# Sequential substitutions in a nanobody directed at the flagellar chaperone FliS

## Sequences and binding site

Target, flagellar secretion chaperone FliS from Pelotomaculum (the sequence may be one domain of it): MNSDNPYNKYRKNAVITANQPQLAEMLYTGAVKFIRQAISHVKNDNKQEAHNAIIRAQEIFEYLAETLNEKADIAFNLAHLYDYSYRRLVDANIAKDAEILKEVLGLAESLRDTWHEARQIVAEESEHADNADKLV

Starting binder, a nanobody (VHH) of 113 residues: QVQLQESGGGLVQPGGSLRLSCAASGTVATRRTMGWYRQAPGKERELVASIYNDYLTAYAESVEGRFTISRDNVKNTLYLQMNSLKPEDTAMYYCRDFDGNSWGQGTQVTVSS

Structure prediction before any mutation:
């Protein structure tokens, strides 16, 4: 192996093949925002506003699942994660449970950060224009 | 064959507003996800706003609160309302249909005093 980190190469491939990368990162960021709003509304006993925010987060995960590139190497894992997040948001909405919301928040933040970092790696490699020596 | 045609670009002073339009030919029923990209000289084309159906919108952090994406399915037109424009918003703006992977030819927005 050369100096390239194999974990970073795997993450780059996941980003470029699973969903459109810029859109996916924007949607994860949106999900984080709506889930944070939902947590605040639950804590303030604003049930209708919590419901509305949770629904918006659910719509994001539904969209991501519907538009996932099934041929991507990690598509099965992403489909499972999106479905889990959706189902946990439904549970949180029924119970108005901020702890379930915090669980899904953590998942959405991890997705956002993973996609952001992978896109940065792709941008850095393009600037160096050094791909001829890269391991397959 | 599906065509996208942007309009509404121009020269505007900082703090001004513009409304971009993207007229689409063909059926709207197959265009669930659409968006606006921009490309400044020497930079990569970046996604600035997206809309799924009529309601699921997302924005790049650099334009959130200032730009609003919308669509009119009767007129088969996508819009981008751009308020509080800054010199950094200067770019060629492109409409994209994600479902058909189609792009318009672009409309230039220049923000300059």
């Amino acid at each position: 192996m050369n100096s390239d980190n194999p974990y970073n190469k795997y993450r780059k491939n996941a980003v470029i093949t699973a969903n459109q990368p810029q859109l996916a990162e924007m949607l994860y960021t949106g999900a984080v925002k709506f889930i944070r709003q939902a947590i605040s509304h639950v804590k303030n006993d604003n049930k209708q506003e919590a419901h509305n925010a949770i629904i918006r987060a659910q719509e994001i995960f539904e969209y991501l699942a519907e538009t996932l590139n099934e041929k991507a190497d990690i598509a099965f894992n992403l489909a499972h994660l999106y479905d889990y997040s959706y189902r946990r948001l439904v549970d949180a909405n029924i119970a108005k449970d901020a702890e379930i919301l915090k669980e899904v928040l953590g998942l959405a933040e991890s997705l956002r950060d993973t996609w952001h970092e992978a896109r940065q790696i792709v941008a850095e490699e393009s600037e160096h224009a050094d791909n001829a020596d890269k391991l397959v | 064959q599906v065509q996208l045609q942007e309009s509404g670009g121009g020269l505007v002073q900082p703090g001004g507003s513009l409304r971009l339009s993207c007229a689409a030919s063909g059926t709207v029923a197959t265009r669930r996800t659409m968006g606006w990209y921009r490309q400044a000289p020497g930079k990569e084309r970046e996604l600035v706003a997206s809309i799924y159906n009529d309601y699921l919108t997302a924005y790049a952090e650099s334009v959130e609160g200032r730009f609003t994406i919308s669509r009119d399915n009767v007129k088969n037109t996508l819009y981008l309302q751009m308020n509080s424009l800054k010199p950094e918003d200067t770019a060629m703006y492109y409409c994209r249909d994600f479902d058909g992977n189609s792009w318009g030819q672009g409309t230039q927005v220049t923000v300059s005093s």

Residues are numbered sequentially along each chain, not by an antibody scheme. The structures and binding outcomes in this document were all computed, not measured. FliS is known for holding flagellin subunits before their export.

The site lies mostly on target helices. It combines greasy side chains (L23, M26 and I60, with L27 and F34 nearby), the aromatic Y63 and the acidic E59 and E66. In the starting model, binder R32 formed a salt bridge with E66, and T33 hydrogen-bonded to Y63. In CDR2, Y55 and L56 lay against E59, and L56 also reached I60 and Y63. Framework residues contributed too: the backbones of R45 and L47 hydrogen-bonded to Q22, the L47 side chain covered Q22, L23 and M26, and E64 paired with K33.

Each mutant below was built on the working design, the best-ranked sequence at that point.

## 1. Y52L, A58L and F98A

Two substitutions fell in CDR2 and one in CDR3. Y52 had stacked against target Y63 and hydrogen-bonded to E66, A58 had touched M26, and F98 had covered Q20 and L23. The triple mutant was predicted to bind more tightly than the starting design and became the working design. L58 now reached M26, L27 and F34, while L52 kept Y63. A98 scarcely met Q20, and the R32 salt bridge with E66 was gone. Leucine probably suited position 58 because it offered more apolar surface to greasy neighbors than alanine did.

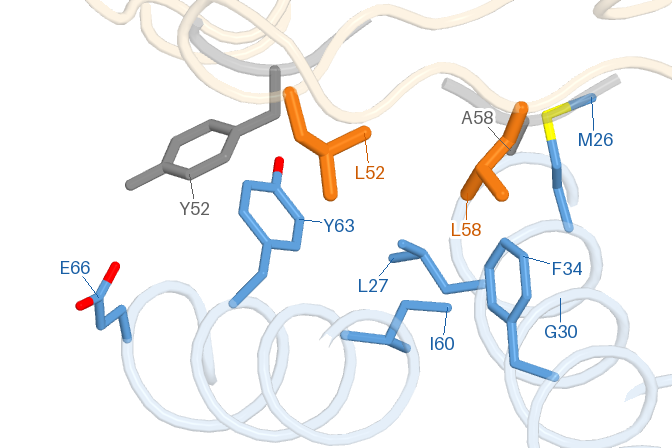
Close-up of Y52L and A58L near target residues M26, L27, G30, F34, I60, Y63 and E66, with the old side chains gray, the new ones orange and the target blue. Throughout, dashed lines are the polar contacts of just the one model drawn; the text counts only contacts that most of the models share.

## 2. L52Y, Y55F and Y59F

All three substitutions were in CDR2. L52 had rested on Y63 and Y55 on E59, while Y59 only grazed M26. Together they were predicted to compromise affinity severely, and the working design was retained. Y52 still met Y63, but F55 moved from E59 to R56, and L56 exchanged E59 for F34. R96 gained contact with Q20. These modest shifts do not explain so large a drop.

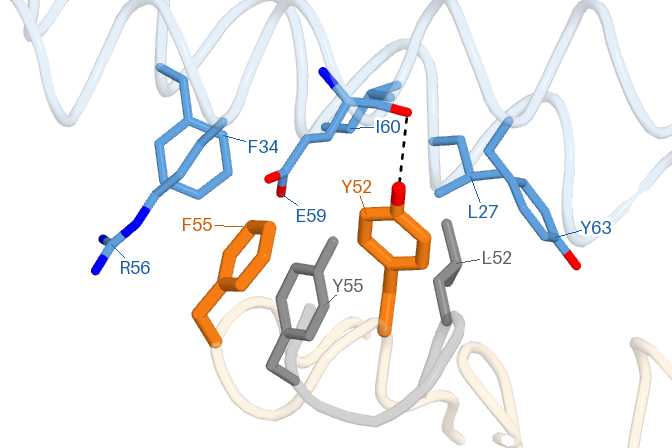
Close-up of L52Y and Y55F near target residues L27, F34, R56, E59, I60 and Y63.

## 3. T33S, Y55L and L56W

T33, in CDR1, had hydrogen-bonded to Y63 and packed on its ring; Y55 and L56, in CDR2, had both lain against E59. Predicted binding after the three substitutions was greatly reduced, and the mutant was set aside. The model did not place this binder reliably, so no new contacts can be read. The bulk of tryptophan at position 56 may have been hard to accommodate, though the other two changes could equally be responsible.

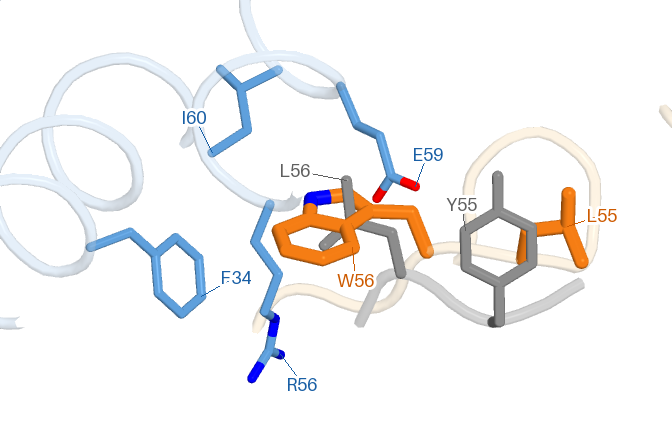
Close-up of Y55L and L56W near target residues F34, R56, E59 and I60.

## 4. L52M, L56F and R96P

Here L52, which had covered Y63, became methionine, and L56, which had touched E59, became phenylalanine. In CDR3, R96 had made only marginal contact with N19 and Q20. The mutant was predicted to be a much worse binder, leaving the working design unchanged. M52 touched E59 and Y63, and F56 spread over F34, R56, E59 and I60. P96 had no lasting contact, and Y55 left E59. More contact at position 56 thus accompanied a worse prediction, which the contacts alone do not explain.

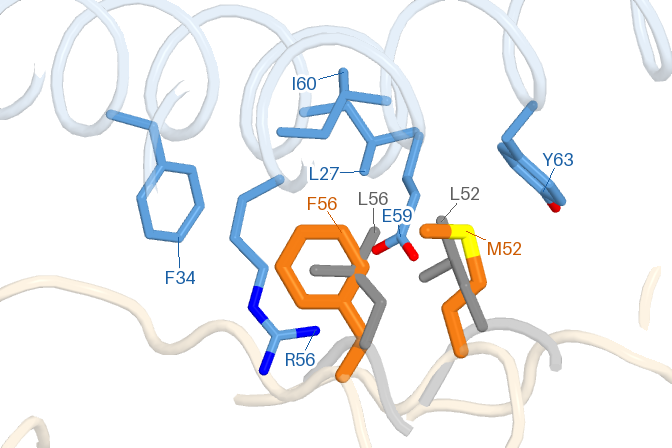
Close-up of L52M and L56F near target residues L27, F34, R56, E59, I60 and Y63.

## 5. L52I and L56F

This pair again placed phenylalanine at position 56, now with isoleucine at 52 and R96 intact. The leucines being replaced had met Y63 (L52) and E59 (L56). The mutant was classed as strongly affinity-reducing by prediction, and the working design stood. I52 kept Y63, and F56 covered F34, R56 and I60. Y55 again lost E59, while binder E44 gained a salt bridge with R119 and A98 settled on Q20. The loss did not require proline at 96, but the contacts do not show whether I52 or F56 caused it.

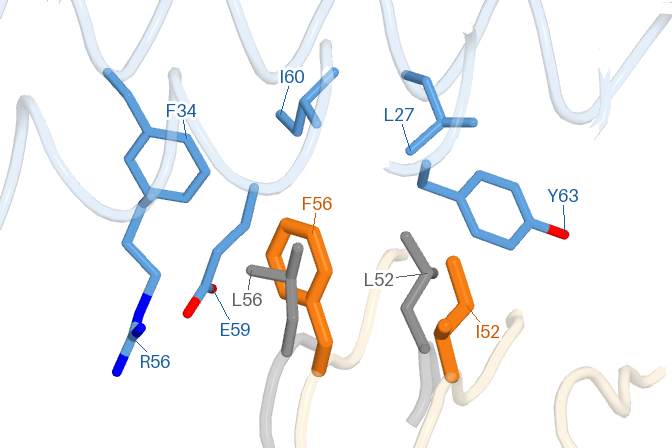
Close-up of L52I and L56F near target residues L27, F34, R56, E59, I60 and Y63.

## 6. T33H, L52D and Y55V

T33 had hydrogen-bonded to and packed on Y63, L52 had covered the same ring, and Y55 had touched E59. With all three replaced, binding was predicted to deteriorate sharply against the working design, which was kept. No trustworthy placement emerged, so the new side chains cannot be assigned contacts. One plausible contributor was D52, which put a negative charge where an apolar leucine had met an aromatic ring.

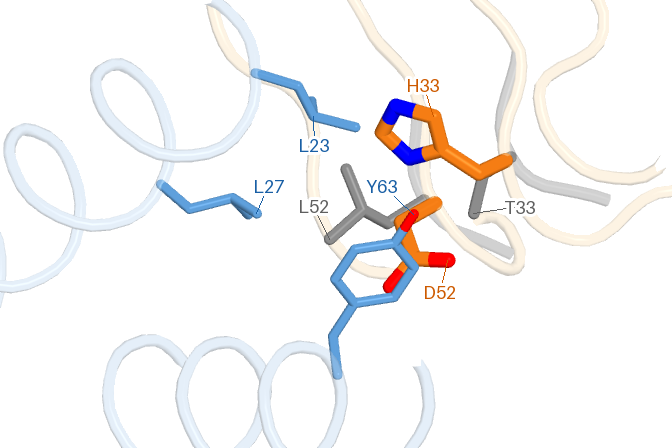
Close-up of T33H and L52D, with the mutant laid onto the earlier design's pose, near target residues L23, L27 and Y63.

## 7. S50W, L52M and Y55R

S50 had only brushed L23 and M26, L52 had met Y63, and Y55 had lain on E59. This CDR2 mutant was predicted to bind less tightly than the working design, by a clear but not extreme margin, and was not carried forward. W50 packed on L23, M52 kept Y63, and R55 formed a salt bridge with E59, as opposite charges allow. However, T33 lost its hydrogen bond to Y63 and L56 lost E59. The new contacts may not have repaid those losses.

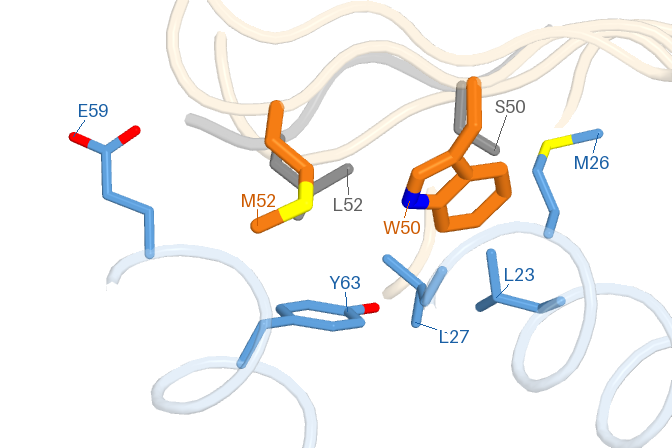
Close-up of S50W and L52M near target residues L23, M26, L27, E59 and Y63.

## 8. L56F and L58Y

L56 had touched E59, and L58 had filled the greasy area around M26, L27 and F34. Exchanging both for aromatic residues was predicted to compromise affinity badly, so the working design remained in place. The binder could not be positioned with confidence, and no replacement contacts can be described. Tyrosine's larger, partly polar side chain may have been a poor substitute for leucine among apolar neighbors, although F56 was changed at the same time.

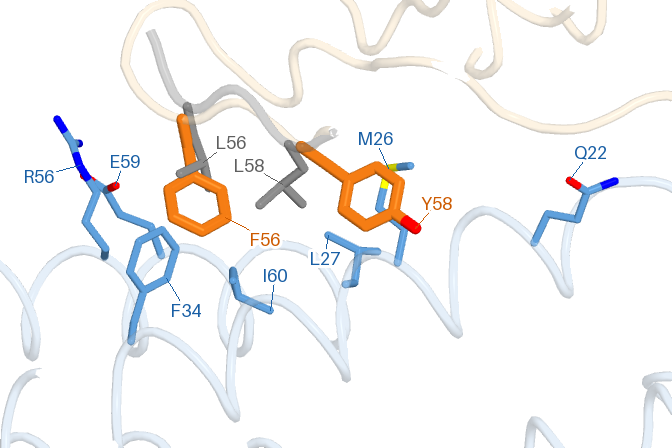
Close-up of L56F and L58Y, with the mutant laid onto the earlier design's pose, near target residues Q22, M26, L27, F34, R56, E59 and I60.

## 9. L52V, Y55W and Y59R

L52 had covered Y63, Y55 had met E59, and Y59 had just reached M26. Predicted binding was much reduced after these substitutions, and the mutant was dropped. The modelled binder now sat elsewhere on the target. V52 touched T114 and E117; W55 packed among L78, L111, T114 and W115 and hydrogen-bonded to T114; R59 paired with D73 and shared a backbone hydrogen bond with V136. The large, apolar tryptophan may have favored this other surface, but the three changes cannot be separated.

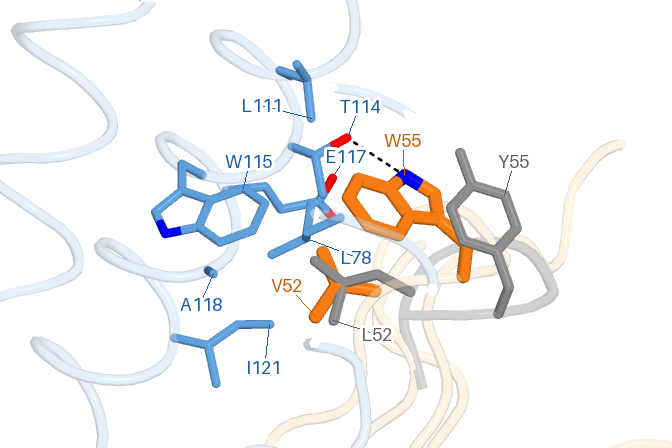
Close-up of L52V and Y55W, with the old binder laid onto the new pose, near target residues L78, L111, T114, W115, E117, A118 and I121.

## 10. D54K and T57P

Neither D54 nor T57, both in CDR2, had held a steady contact with the target. The double mutant was nevertheless predicted to be a better binder and became the working design. K54 and P57 made no steady contact either, but the surroundings changed. R32 regained its salt bridge with E66, L52 added I60, and Y55 hydrogen-bonded to E59, while L56 left E59. Replacing a negative charge with a positive one near an acidic surface may have helped, though T57P could also have contributed.

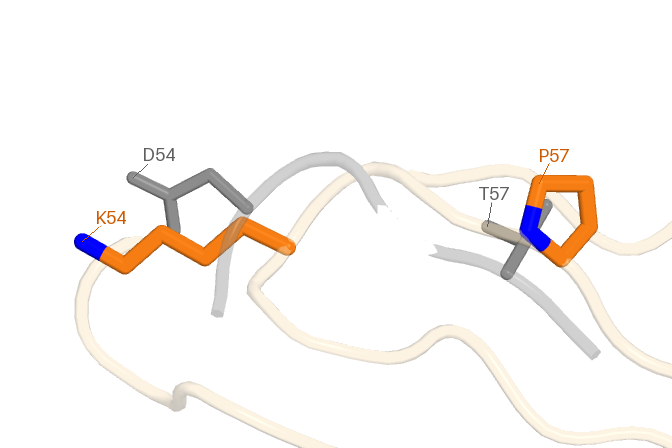
Close-up of D54K and T57P, with no target residue near enough to be drawn.

## 11. L56G, L58F and Y59I

In the new working design, L56 packed on F34 and R56, L58 on M26 and F34, and Y59 lightly on M26. The triple mutant was classed by prediction as strongly affinity-reducing, and its changes were not adopted. F58 met M26, L27 and I60, and I59 still grazed M26, but G56 touched nothing steadily. L52 gained L23, and N53 and Y55 gained Y63, yet the R32 salt bridge with E66 and the Y55 hydrogen bond to E59 disappeared. Glycine's lack of a side chain probably left part of the greasy surface uncovered.

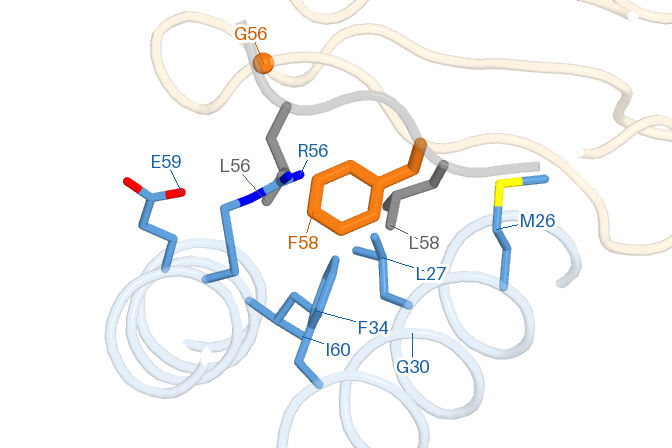
Close-up of L56G and L58F near target residues M26, L27, G30, F34, R56, E59 and I60.

## 12. T33I, L52D and A98R

T33 had hydrogen-bonded to and packed on Y63, L52 had covered L27, I60 and Y63, and A98 had hydrogen-bonded to Q20 through its backbone. Against the working design, binding was predicted to deteriorate greatly with all three replaced, and no change was kept. The pose was too uncertain to yield contacts. As in the earlier mutant with D52, a charged side chain facing apolar residues is a reasonable suspect, but not an isolated one.

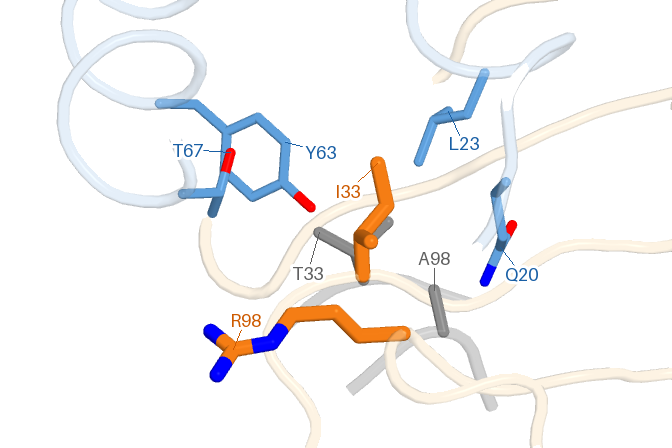
Close-up of T33I and A98R near target residues Q20, L23, Y63 and T67.

## 13. R32N, K54P and A98F

R32 had paired with E66 and packed on Y63, K54 had no steady contact, and A98 had used its backbone to hydrogen-bond to Q20. This mutant was predicted to bind about as well as the working design, which was therefore kept. N32 and P54 made no steady contact, whereas F98 packed on L23 and L56 gained I60. Y55 lost E59, and R96 lost Q20. The added apolar contacts may have offset the missing salt bridge.

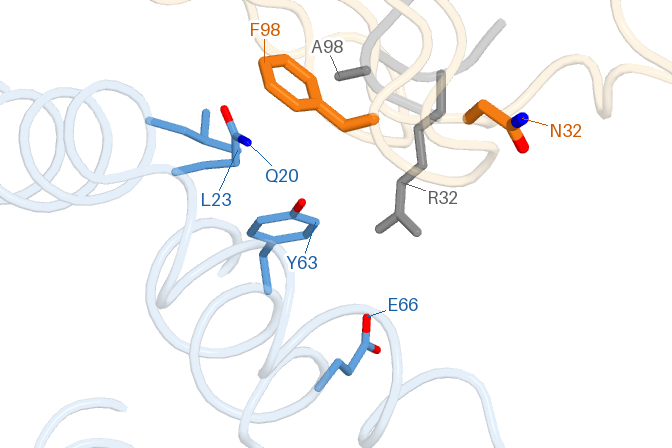
Close-up of R32N and A98F near target residues Q20, L23, Y63 and E66.

## 14. N53R, Y55H and A98T

N53 had barely met E59 and Y63, Y55 had hydrogen-bonded to and packed on E59, and A98 had bonded to Q20 through its backbone. The combination was predicted to spare affinity, with no meaningful change, and the working design stayed. R53 packed on Y63 and paired with E66, H55 only skimmed E59, and T98 packed on Q20. K54 now met E59 and paired with E62, but R32 lost E66, L52 lost I60 and R96 lost Q20. Gained and lost charge pairs may have roughly balanced.

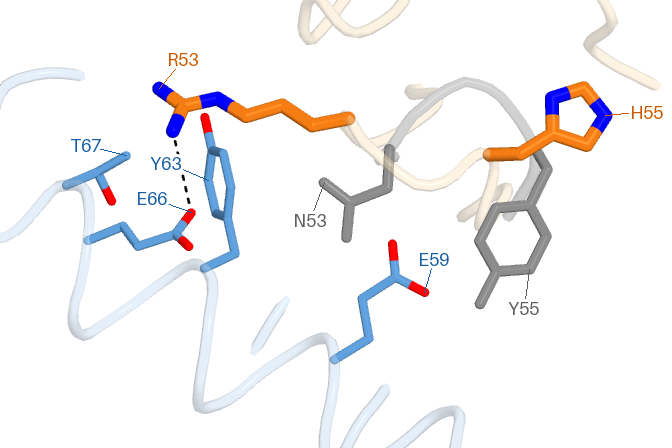
Close-up of N53R and Y55H near target residues E59, Y63, E66 and T67.

## 15. N53Y and L58Y

N53 had made slight contact with E59 and Y63, and L58 had packed on M26 and F34. Predicted binding was greatly reduced with tyrosine at both positions, and the working design was retained. The model gave no dependable arrangement to interpret. Tyrosine at 58 again placed a bulkier, partly polar group in an apolar setting, a possible cause that N53Y leaves unproven.

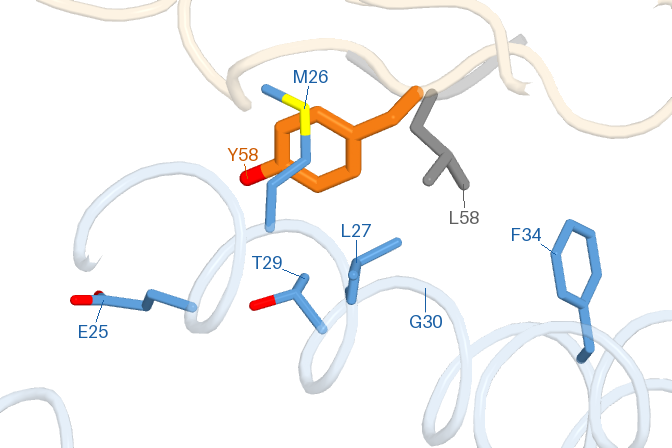
Close-up of L58Y, with the mutant laid onto the earlier design's pose, near target residues E25, M26, L27, T29, G30 and F34.

## 16. S50R, Y55T and L56V

S50 had brushed L23 and M26, Y55 had hydrogen-bonded to and packed on E59, and L56 had covered F34 and R56. The mutant was predicted to be a far worse binder, and none of its substitutions was carried forward. Its placement was unreliable, so contacts offer no explanation. Arginine at 50 may have been costly, since it brought a charge toward apolar L23 and M26.

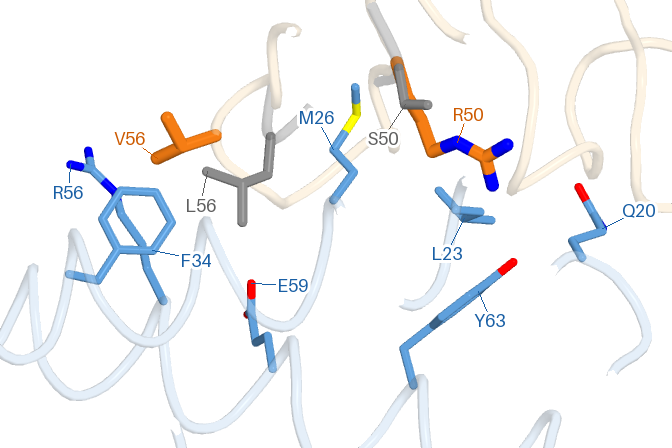
Close-up of S50R and L56V, with the mutant laid onto the earlier design's pose, near target residues Q20, L23, M26, F34, R56, E59 and Y63.

## 17. T33A, Y55G and R96S

T33 had hydrogen-bonded to and packed on Y63, Y55 had done the same with E59, and R96 with Q20. Replacing all three with smaller residues gave a mutant classed as affinity-enhancing by prediction, and it became the working design. A33 still packed on Y63 and hydrogen-bonded to it through its backbone. G55 barely met E59, and S96 had no steady contact. R32 exchanged E66 for T67, K54 paired with E62, and the L56 backbone hydrogen-bonded to E59. These gains may have outweighed the lost side-chain contacts.

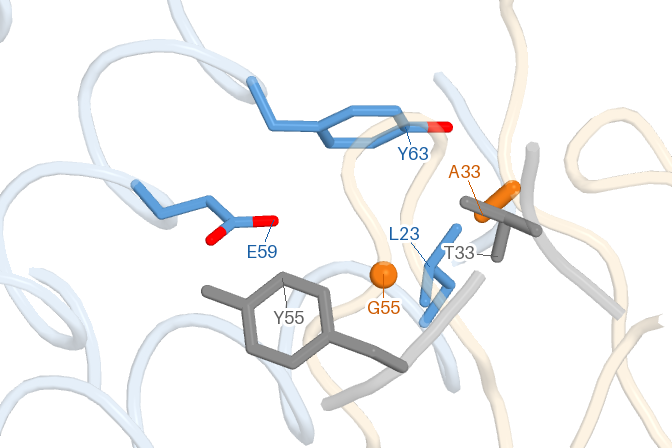
Close-up of T33A and Y55G near target residues L23, E59 and Y63.

## Final design

The last mutant was the best design overall and was predicted to bind far better than the starting nanobody. It carried T33A, Y52L, D54K, Y55G, T57P, A58L, R96S and F98A.

Final binder: QVQLQESGGGLVQPGGSLRLSCAASGTVATRRAMGWYRQAPGKERELVASILNKGLPLYAESVEGRFTISRDNVKNTLYLQMNSLKPEDTAMYYCSDADGNSWGQGTQVTVSS

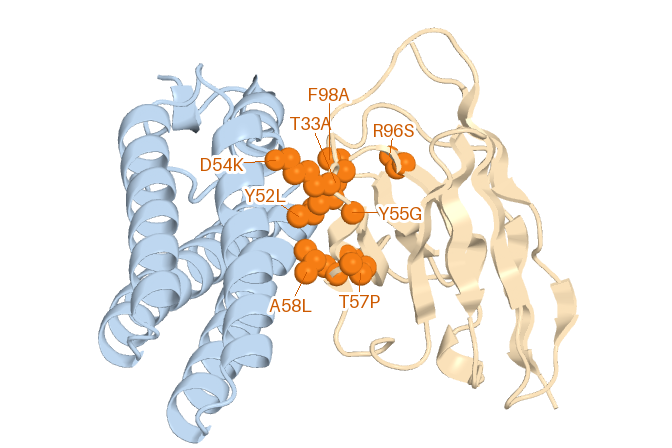
The whole final complex, with the target pale blue, the binder pale orange and the side chains that differ from the start shown as orange spheres.

## What this target wants from a binder

The predictions favor an apolar CDR2 surface against the target's helices. In the final model, L52 covered L27, I60 and Y63; L56 covered F34, R56, E59 and I60; and L58 covered M26, L27 and F34. Leucine was the best choice found at all three positions. Aspartate at 52, tyrosine at 58, and aromatic, valine or glycine replacements at 56 appeared only in mutants predicted to be worse, but always alongside other changes.

Around this core, the predictions favor positive charge facing the acidic residues. K54 paired with E62 in the final model. R32 could pair with E66, but that bridge was absent from the final design and seems dispensable. Next to Y63, position 33 favored small, apolar alanine; serine, histidine and isoleucine all occurred in poor combinations.

Bulk was not needed everywhere. Glycine at 55 and serine at 96 belonged to the best design, while alanine, threonine and phenylalanine at 98 all appeared in acceptable ones. S50 and Y59 are best left alone, since every mutant that changed them was predicted to be worse. The framework contacts of R45 and L47 with Q22, and of E64 with K33, were present at both start and finish and are worth preserving.